# Fitting a nanobody to a TfoX/Sxy family regulator

A protein surface that mixes aromatic rings with basic side chains poses two chemical problems at once. A partner must fit the rings closely enough to displace water, while giving any charge it buries a polar counterpart. A bacterial TfoX/Sxy family regulator of competence genes presented such a site, built largely from loops, to a nanobody.

Target sequence: MSLDTARARALEIAIQLGSLGTITVSRFFGGAALLADGVQFAFVIKGSLYLRVNEESRPAFEALGAAPFSYAGRSKSVTVASYYEAPAEIVDDADELRNWAARSRQAALAALTRKPRPKRQRWG

Starting nanobody: EVQLVESGGRLVRTGGSLRLSCAASGSTDSIYGMGWFRQAPGKEREVVALILFADGDTWHADFVKGRFTISRDNAKNTVYLQMNSLKPEDTAVYYCAAYDGVTDVEYWGQGTQVTVSS

Backbone model:
């Protein structure tokens, strides 16, 4: 695991996304999170960018063959349906990346207002 | 909900060794990873070591490389920090943390004091 590599990738992406507001990068288990005005909308793990989705945007990701973030849990695979890997077509096109990141920011804001959460402290 | 209980912190001499334990209980099936953090008086909390449950991948901060090793009991949700060649600079409260990838929640233990004397 290389936190420096993931952080460097996240900082590169954050520069491309400056028009969405103040974009910050913080450490995240095995990677780096991207936050717009303190609200996480994306993260980088093992070289892949994951973007927050909602019911409106999820089908577009799935149509491109993208998969949700998943990992091996204690006894079975765990799927995080709120984050999907951004396909190369999105990541490699600055306009597409900006457009999809803006949608992810809105999805993250909408999710924040639905339920109270424990206060979270990022690890970097 | 996840509860984390650290144990093993105590006073040790410079050059000594100590093993910290952190037991996770509750709804632990979706824990993505766990880790150790430390905070010395007047300083910000800093990450010491991390372990990802998905693949067992580990990471150690440069200031502890070669001296500290994070590990996990595969049969339990318990992680350890083996601390060797301890220095007075390692004196801190050590915290266990866990991240649940499904709920996007970070859980923290209450901390265990490690004091390294000259």
């Amino acid at each position: 695991m290389s936190l420096d590599t993931a952080r460097a990738r996240a900082l590169e992406i954050a520069i491309q996304l400056g028009s969405l507001g103040t974009i910050t990068v913080s450490r995240f288990f095995g990677g780096a999170a991207l936050l717009a005005d303190g609200v996480q909308f994306a993260f980088v793990i093992k070289g892949s960018l994951y973007l927050r989705v909602n019911e409106e945007s999820r089908p577009a990701f799935e149509a491109l063959g993208a998969a949700p973030f998943s990992y091996a849990g204690r006894s079975k695979s765990v799927t995080v349906a709120s984050y999907y890997e951004a396909p190369a077509e999105i990541v490699d096109d600055a306009d597409e990346l900006r457009n999809w990141a803006a949608r992810s920011r809105q999805a993250a804001l909408a999710a924040l207002t639905r339920k109270p959460r424990p206060k979270r402290q990022r690890w970097g | 909900e996840v509860q984390l209980v650290e144990s093993g912190g105590r006073l040790v001499r410079t050059g000594g060794s100590l093993r910290l334990s952190c037991a996770a209980s509750g709804s632990t099936d979706s824990i993505y990873g766990m880790g150790w953090f430390r905070q010395a008086p007047g300083k910000e909390r800093e990450v010491v070591a991390l372990i990802l449950f998905a693949d067992g991948d580990t990471w150690h901060a440069d200031f502890v490389k070669g001296r500290f090793t994070i590990s996990r009991d595969n049969a339990k949700n318990t992680v350890y920090l083996q601390m060797n060649s301890l220095k007075p600079e390692d004196t801190a409260v050590y915290y266990c943390a866990a991240y649940d990838g499904v709920t996007d929640v970070e859980y923290w233990g209450q901390g265990t004091q490690v004091t390294v004397s000259s």

All structures and binding effects were inferred from computer predictions rather than measured. Each trial modified the best design so far, called the template. Residues were numbered sequentially along each chain, without an antibody numbering scheme.

## 1. Glycine 35 to valine and alanine 98 to phenylalanine

Replacing glycine 35 with valine and alanine 98 with phenylalanine gave a nanobody predicted to bind more weakly. The original residues, in binding loops CDR1 and CDR3 respectively, had only grazed target Phe29. The variant could not be placed reliably, so crowding by either larger side chain remained a conjecture.

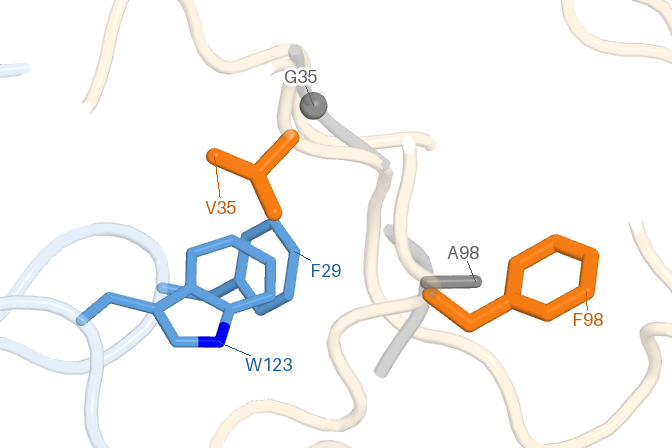
Glycine 35 to valine and alanine 98 to phenylalanine, overlaid on the template's pose, with old side chains gray, new ones orange, and target Phe29 and Trp123 blue. Only one of the repeated predictions is pictured each time, with dashes for its possible hydrogen bonds; the text counts only contacts that most of the models share.

## 2. Valine 105 to arginine

With valine 105 changed to arginine in CDR3, the nanobody was predicted to bind more tightly and became the template. Valine had rested against target Pro118, whereas arginine found no lasting partner. The benefit may have been indirect, since nanobody Arg45 gained a hydrogen bond to target Gln121 and nanobody Trp108 settled against the same residue.

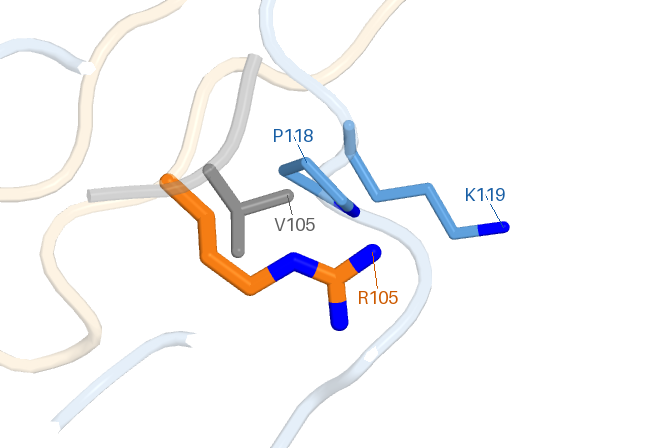
Valine 105 to arginine, with target Pro118 and Lys119.

## 3. Aspartate 55 to tyrosine

Changing aspartate 55 to tyrosine in CDR2 made predicted binding much weaker. Aspartate had formed a salt bridge with target Lys46, which a neutral ring could not reproduce. Without a dependable model of the complex, lost charge could not be distinguished from added bulk as the cause.

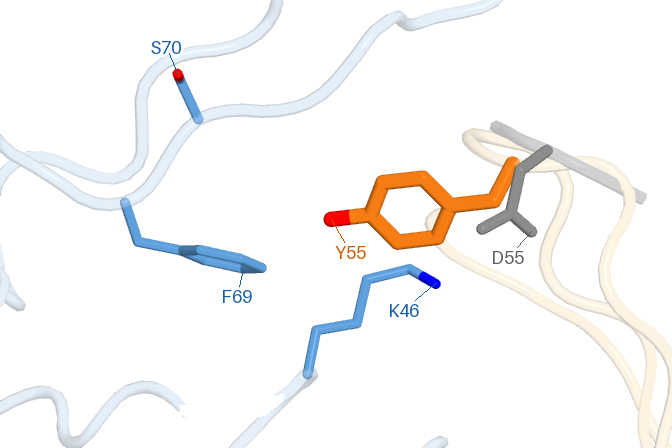
Aspartate 55 to tyrosine, with target Lys46, Phe69 and Ser70.

## 4. Glutamate 106 to tyrosine

The change from glutamate 106 to tyrosine in CDR3 yielded a design predicted to bind much more tightly, and it was carried forward. Glutamate had lain against target Arg120 and Trp123, making a salt bridge and a hydrogen bond respectively. Tyrosine instead met target Phe28 and Phe29 and made a backbone hydrogen bond to Gln121. Covering those rings probably outweighed the lost ion pair.

Elsewhere, nanobody Tyr32 gained a hydrogen bond to the target's Phe29 backbone, and nanobody Asp104 paired with target Arg52. The bridge from nanobody Asp55 to target Lys46 disappeared, suggesting that it was dispensable.

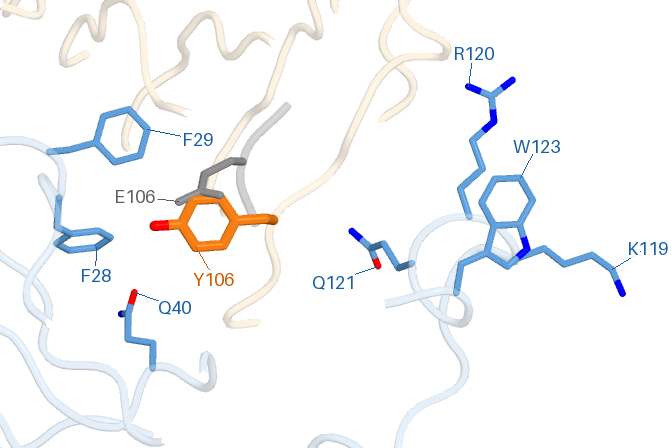
Glutamate 106 to tyrosine, with target Phe28, Phe29, Arg120, Gln121 and Trp123.

## 5. Aspartate 104 to tyrosine

When aspartate 104 became tyrosine, the nanobody was predicted to bind much more weakly. This CDR3 carboxylate had made a salt bridge with target Arg52 and a hydrogen bond to Ser82. No trustworthy arrangement emerged for the variant, but a compact anion plausibly suited these partners better than a large, neutral ring.

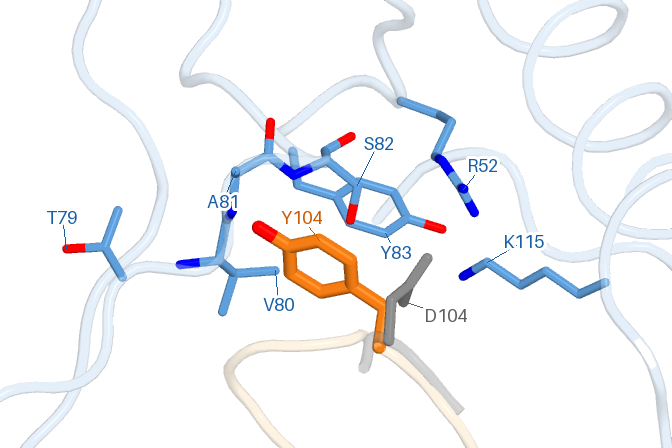
Aspartate 104 to tyrosine, overlaid on the template's pose, with target Arg52, Ser82 and Tyr83.

## 6. Isoleucine 31 to phenylalanine

The replacement of isoleucine 31 with phenylalanine in CDR1 left predicted binding essentially unchanged, and the template was retained. Both side chains merely brushed target Tyr71, so the ring apparently added little useful surface. The hydrogen bond from nanobody Tyr32 to target Phe29 was lost without evident cost.

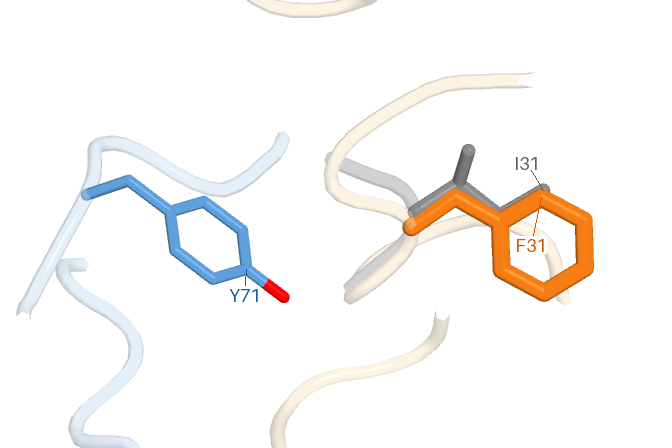
Isoleucine 31 to phenylalanine, with target Tyr71.

## 7. Tyrosine 106 to arginine

Changing tyrosine 106 to arginine produced a variant predicted to bind more weakly. Arginine kept contact with target Phe28 and hydrogen-bonded to Gln40, but gave up the Phe29 contact and the backbone bond to Gln121. Nanobody Tyr32 also lost its hydrogen bond. Although nanobody Arg72 no longer lay near the like charge of target Arg74, this apparently did not compensate for the missing ring.

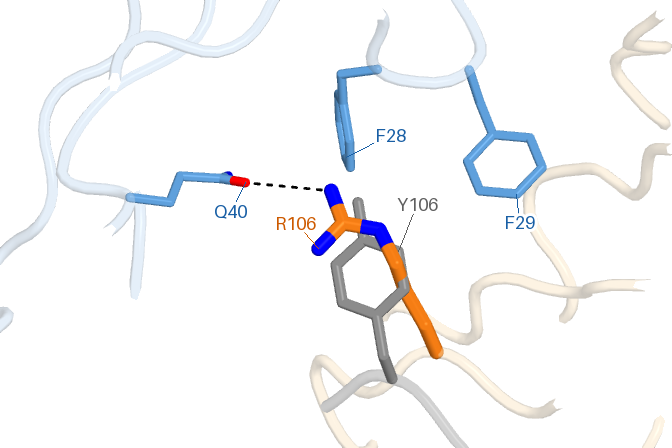
Tyrosine 106 to arginine, with target Phe28, Phe29 and Gln40.

## 8. Glycine 33 to tyrosine

For glycine 33 to tyrosine in CDR1, much weaker binding was predicted. Glycine had lain just within reach of target Phe29, and the variant had no well-defined placement. The position may have lacked room for a side chain or needed glycine's backbone freedom.

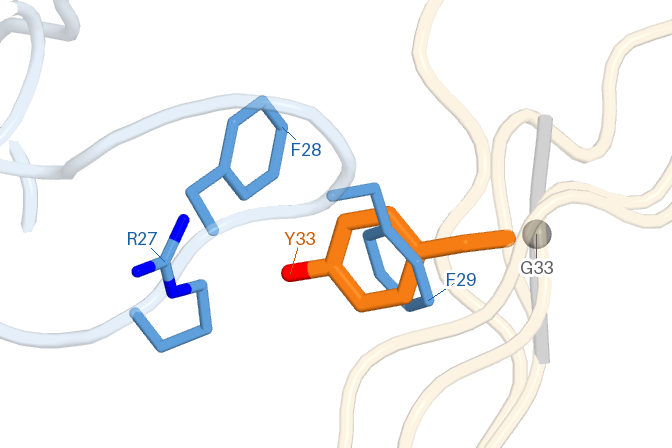
Glycine 33 to tyrosine, overlaid on the template's pose, with target Arg27, Phe28 and Phe29.

## 9. Tyrosine 32 to phenylalanine and tyrosine 106 to serine

A variant combining tyrosine 32 to phenylalanine with tyrosine 106 to serine was predicted to bind far more weakly. In CDR1, Tyr32 had nestled among target Phe29, Ile45, Phe69 and Tyr71, while nanobody Tyr106 had covered target Phe28 and Phe29. The first replacement removed a hydrogen-bonding hydroxyl and the second an aromatic ring. The resulting geometry was uncertain, and their effects could not be separated.

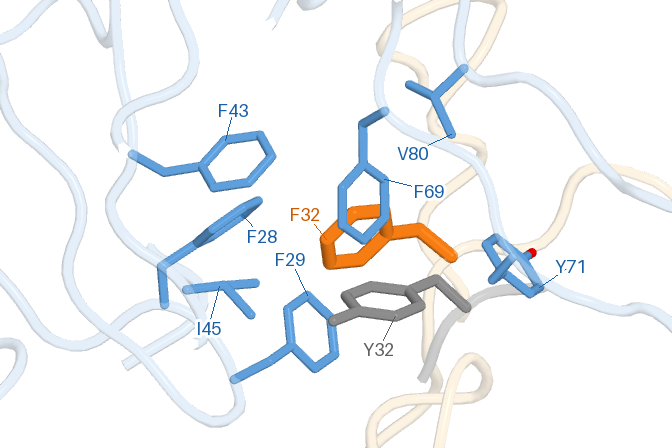
Tyrosine 32 to phenylalanine, with target Phe29, Ile45, Phe69 and Tyr71.

## 10. Tyrosine 99 to tryptophan and valine 102 to leucine

Together, tyrosine 99 to tryptophan and valine 102 to leucine gave a design predicted to bind more tightly, and both CDR3 replacements entered the template. Tryptophan kept the contacts with target Phe28 and Phe29 and reached Phe69 and Val80. Leucine pressed against target Val78, which valine had only skimmed.

Nanobody Leu50 also gained contacts with target Phe28 and Trp123. Nanobody Tyr32 lost its hydrogen bond, and nanobody Arg72 was no longer close to target Arg74. Broader nonpolar contact was the likely benefit, though neither replacement was tested alone.

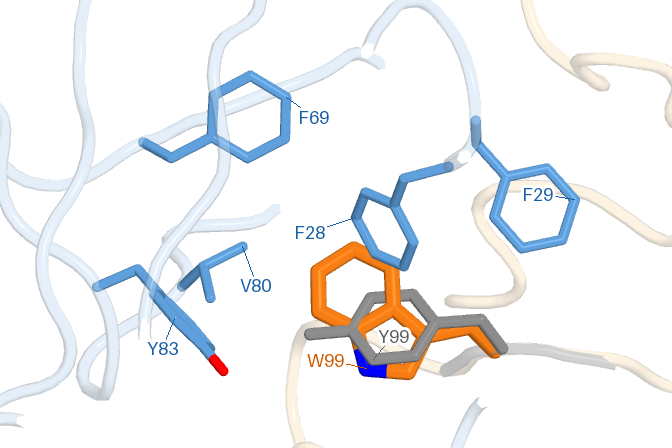
Tyrosine 99 to tryptophan, with target Phe28, Phe29, Phe69 and Val80.

## 11. Tyrosine 32 to glutamine

With tyrosine 32 changed to glutamine, predicted binding weakened sharply. The ring had touched target Phe29, Ile45, Phe69 and Tyr71. A flexible, polar amide was presumably a poor match for this hydrophobic cluster, although the variant's contacts could not be established.

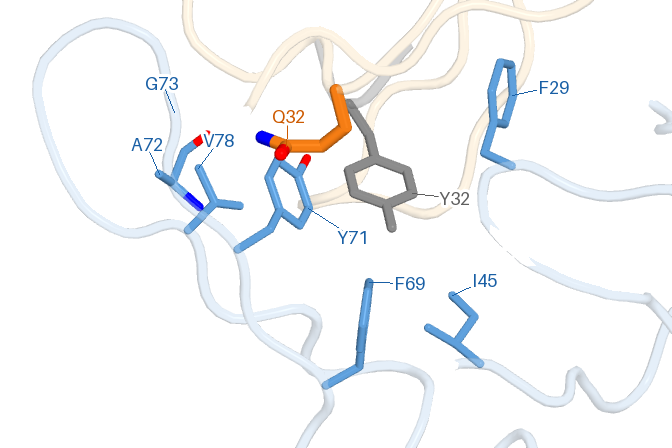
Tyrosine 32 to glutamine, overlaid on the template's pose, with target Phe29, Ile45, Phe69 and Tyr71.

## 12. Tyrosine 32 to glycine

Converting tyrosine 32 to glycine gave a nanobody predicted to bind much more weakly. A backbone hydrogen bond to target Tyr71 took the place of all the ring's packing. Nanobody Trp99 gained contact with that tyrosine, but nanobody Leu50 and Leu102 parted from target Phe28 and Val78 respectively. The ring thus seemed to support neighboring contacts as well as its own.

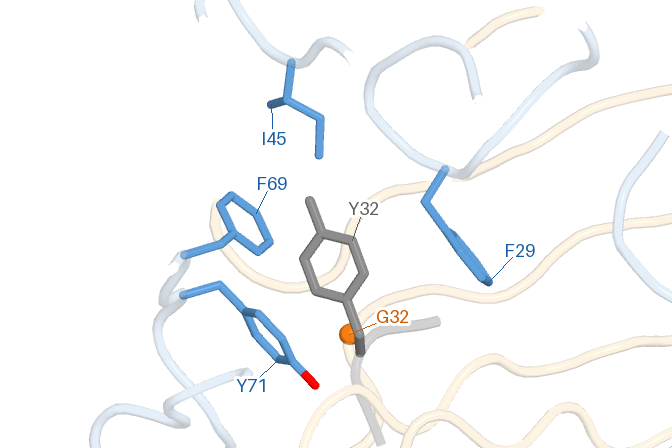
Tyrosine 32 to glycine, with target Phe29, Ile45, Phe69 and Tyr71.

## 13. Glycine 33 to valine

The glycine 33 to valine variant was predicted to bind far more weakly. Valine made fuller contact with target Phe29, nanobody Tyr106 also reached that ring, and nanobody Asp55 regained its salt bridge. However, nanobody Tyr32, Phe37 and Leu50 lost their respective contacts with target Phe29, Gly124 and Phe28. As with tyrosine here, added bulk probably disturbed the surrounding fit.

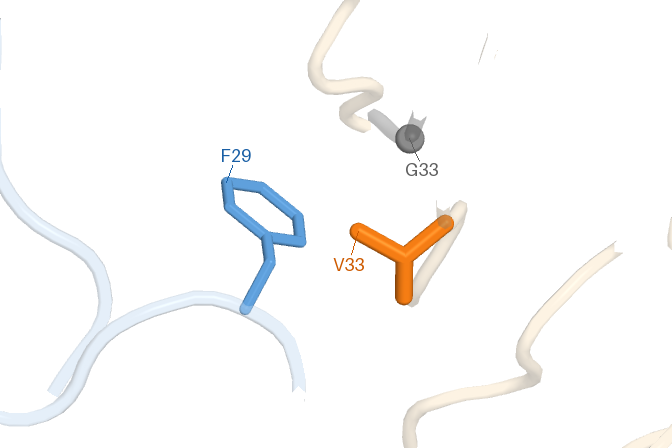
Glycine 33 to valine, with target Phe29.

## 14. Tyrosine 32 to leucine

Changing tyrosine 32 to leucine led to much weaker predicted binding. Leucine still touched target Phe69 and Tyr71 and made a backbone hydrogen bond to the latter, but missed Phe29 and Ile45. Nanobody Asp29, Phe37 and Leu102 also lost packing, and nanobody Arg72 approached target Arg74. Hydrophobicity without the ring's reach appeared insufficient.

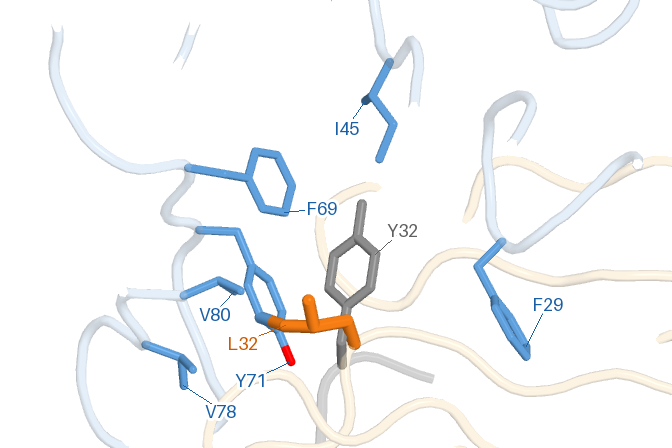
Tyrosine 32 to leucine, with target Phe29, Ile45, Phe69 and Tyr71.

## 15. Serine 30 to glutamate and tryptophan 99 to phenylalanine

With serine 30 changed to glutamate and tryptophan 99 to phenylalanine, the nanobody was predicted to bind more weakly. Glutamate, in CDR1, kept the backbone bond to target Tyr71 and added contact with Val78. Phenylalanine held target Phe28 and Phe29 but fell short of Phe69 and Val80. Nanobody Tyr32 recovered its hydrogen bond, while nanobody Phe37 and Leu50 lost contacts. The smaller ring was a plausible cause, but its effect was not isolated.

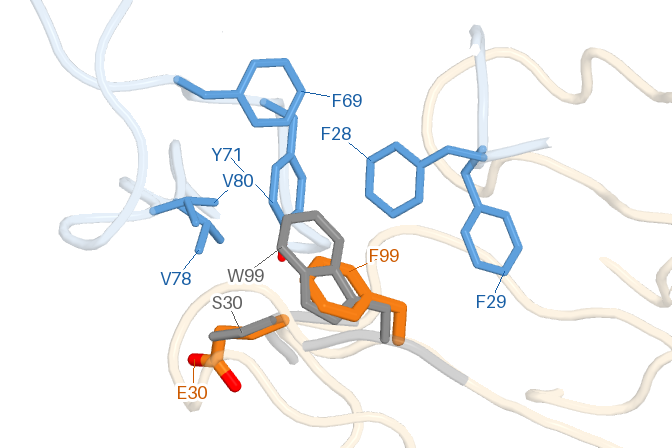
Serine 30 to glutamate and tryptophan 99 to phenylalanine, with target Phe28, Phe29, Phe69, Tyr71, Val78 and Val80.

## What the predictions favored

The best design was that of trial 10, which carried Trp99, Leu102, Arg105 and Tyr106 and was predicted to bind much more tightly than the starting nanobody.

Final sequence: EVQLVESGGRLVRTGGSLRLSCAASGSTDSIYGMGWFRQAPGKEREVVALILFADGDTWHADFVKGRFTISRDNAKNTVYLQMNSLKPEDTAVYYCAAWDGLTDRYYWGQGTQVTVSS

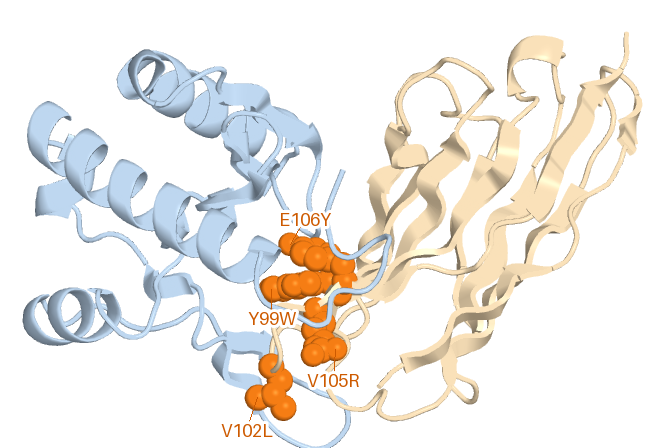
The final complex, with the target pale blue, the nanobody pale orange and side chains that differ from the start as orange spheres.

The predictions favored large aromatic side chains at nanobody positions 32, 99 and 106, gathered around target Phe28, Phe29, Phe69 and Tyr71. Tyrosine fared best at 32 and 106, and tryptophan at 99 did well in company with leucine at 102. Polar support came from nanobody Asp104, facing target Arg52 and Ser82, and from backbone hydrogen bonds to target Tyr71 and Arg74. Arginine was preferred to valine at 105 despite lacking a steady partner.

The predictions disfavored removing the rings at nanobody positions 32 or 106, exchanging aspartate for tyrosine at 55 or 104, and enlarging Gly33 alone or Gly35 and Ala98 together. Overall, they favored broad rings where the nanobody already reached the target's aromatic cluster, and small residues where it passed close by Phe29.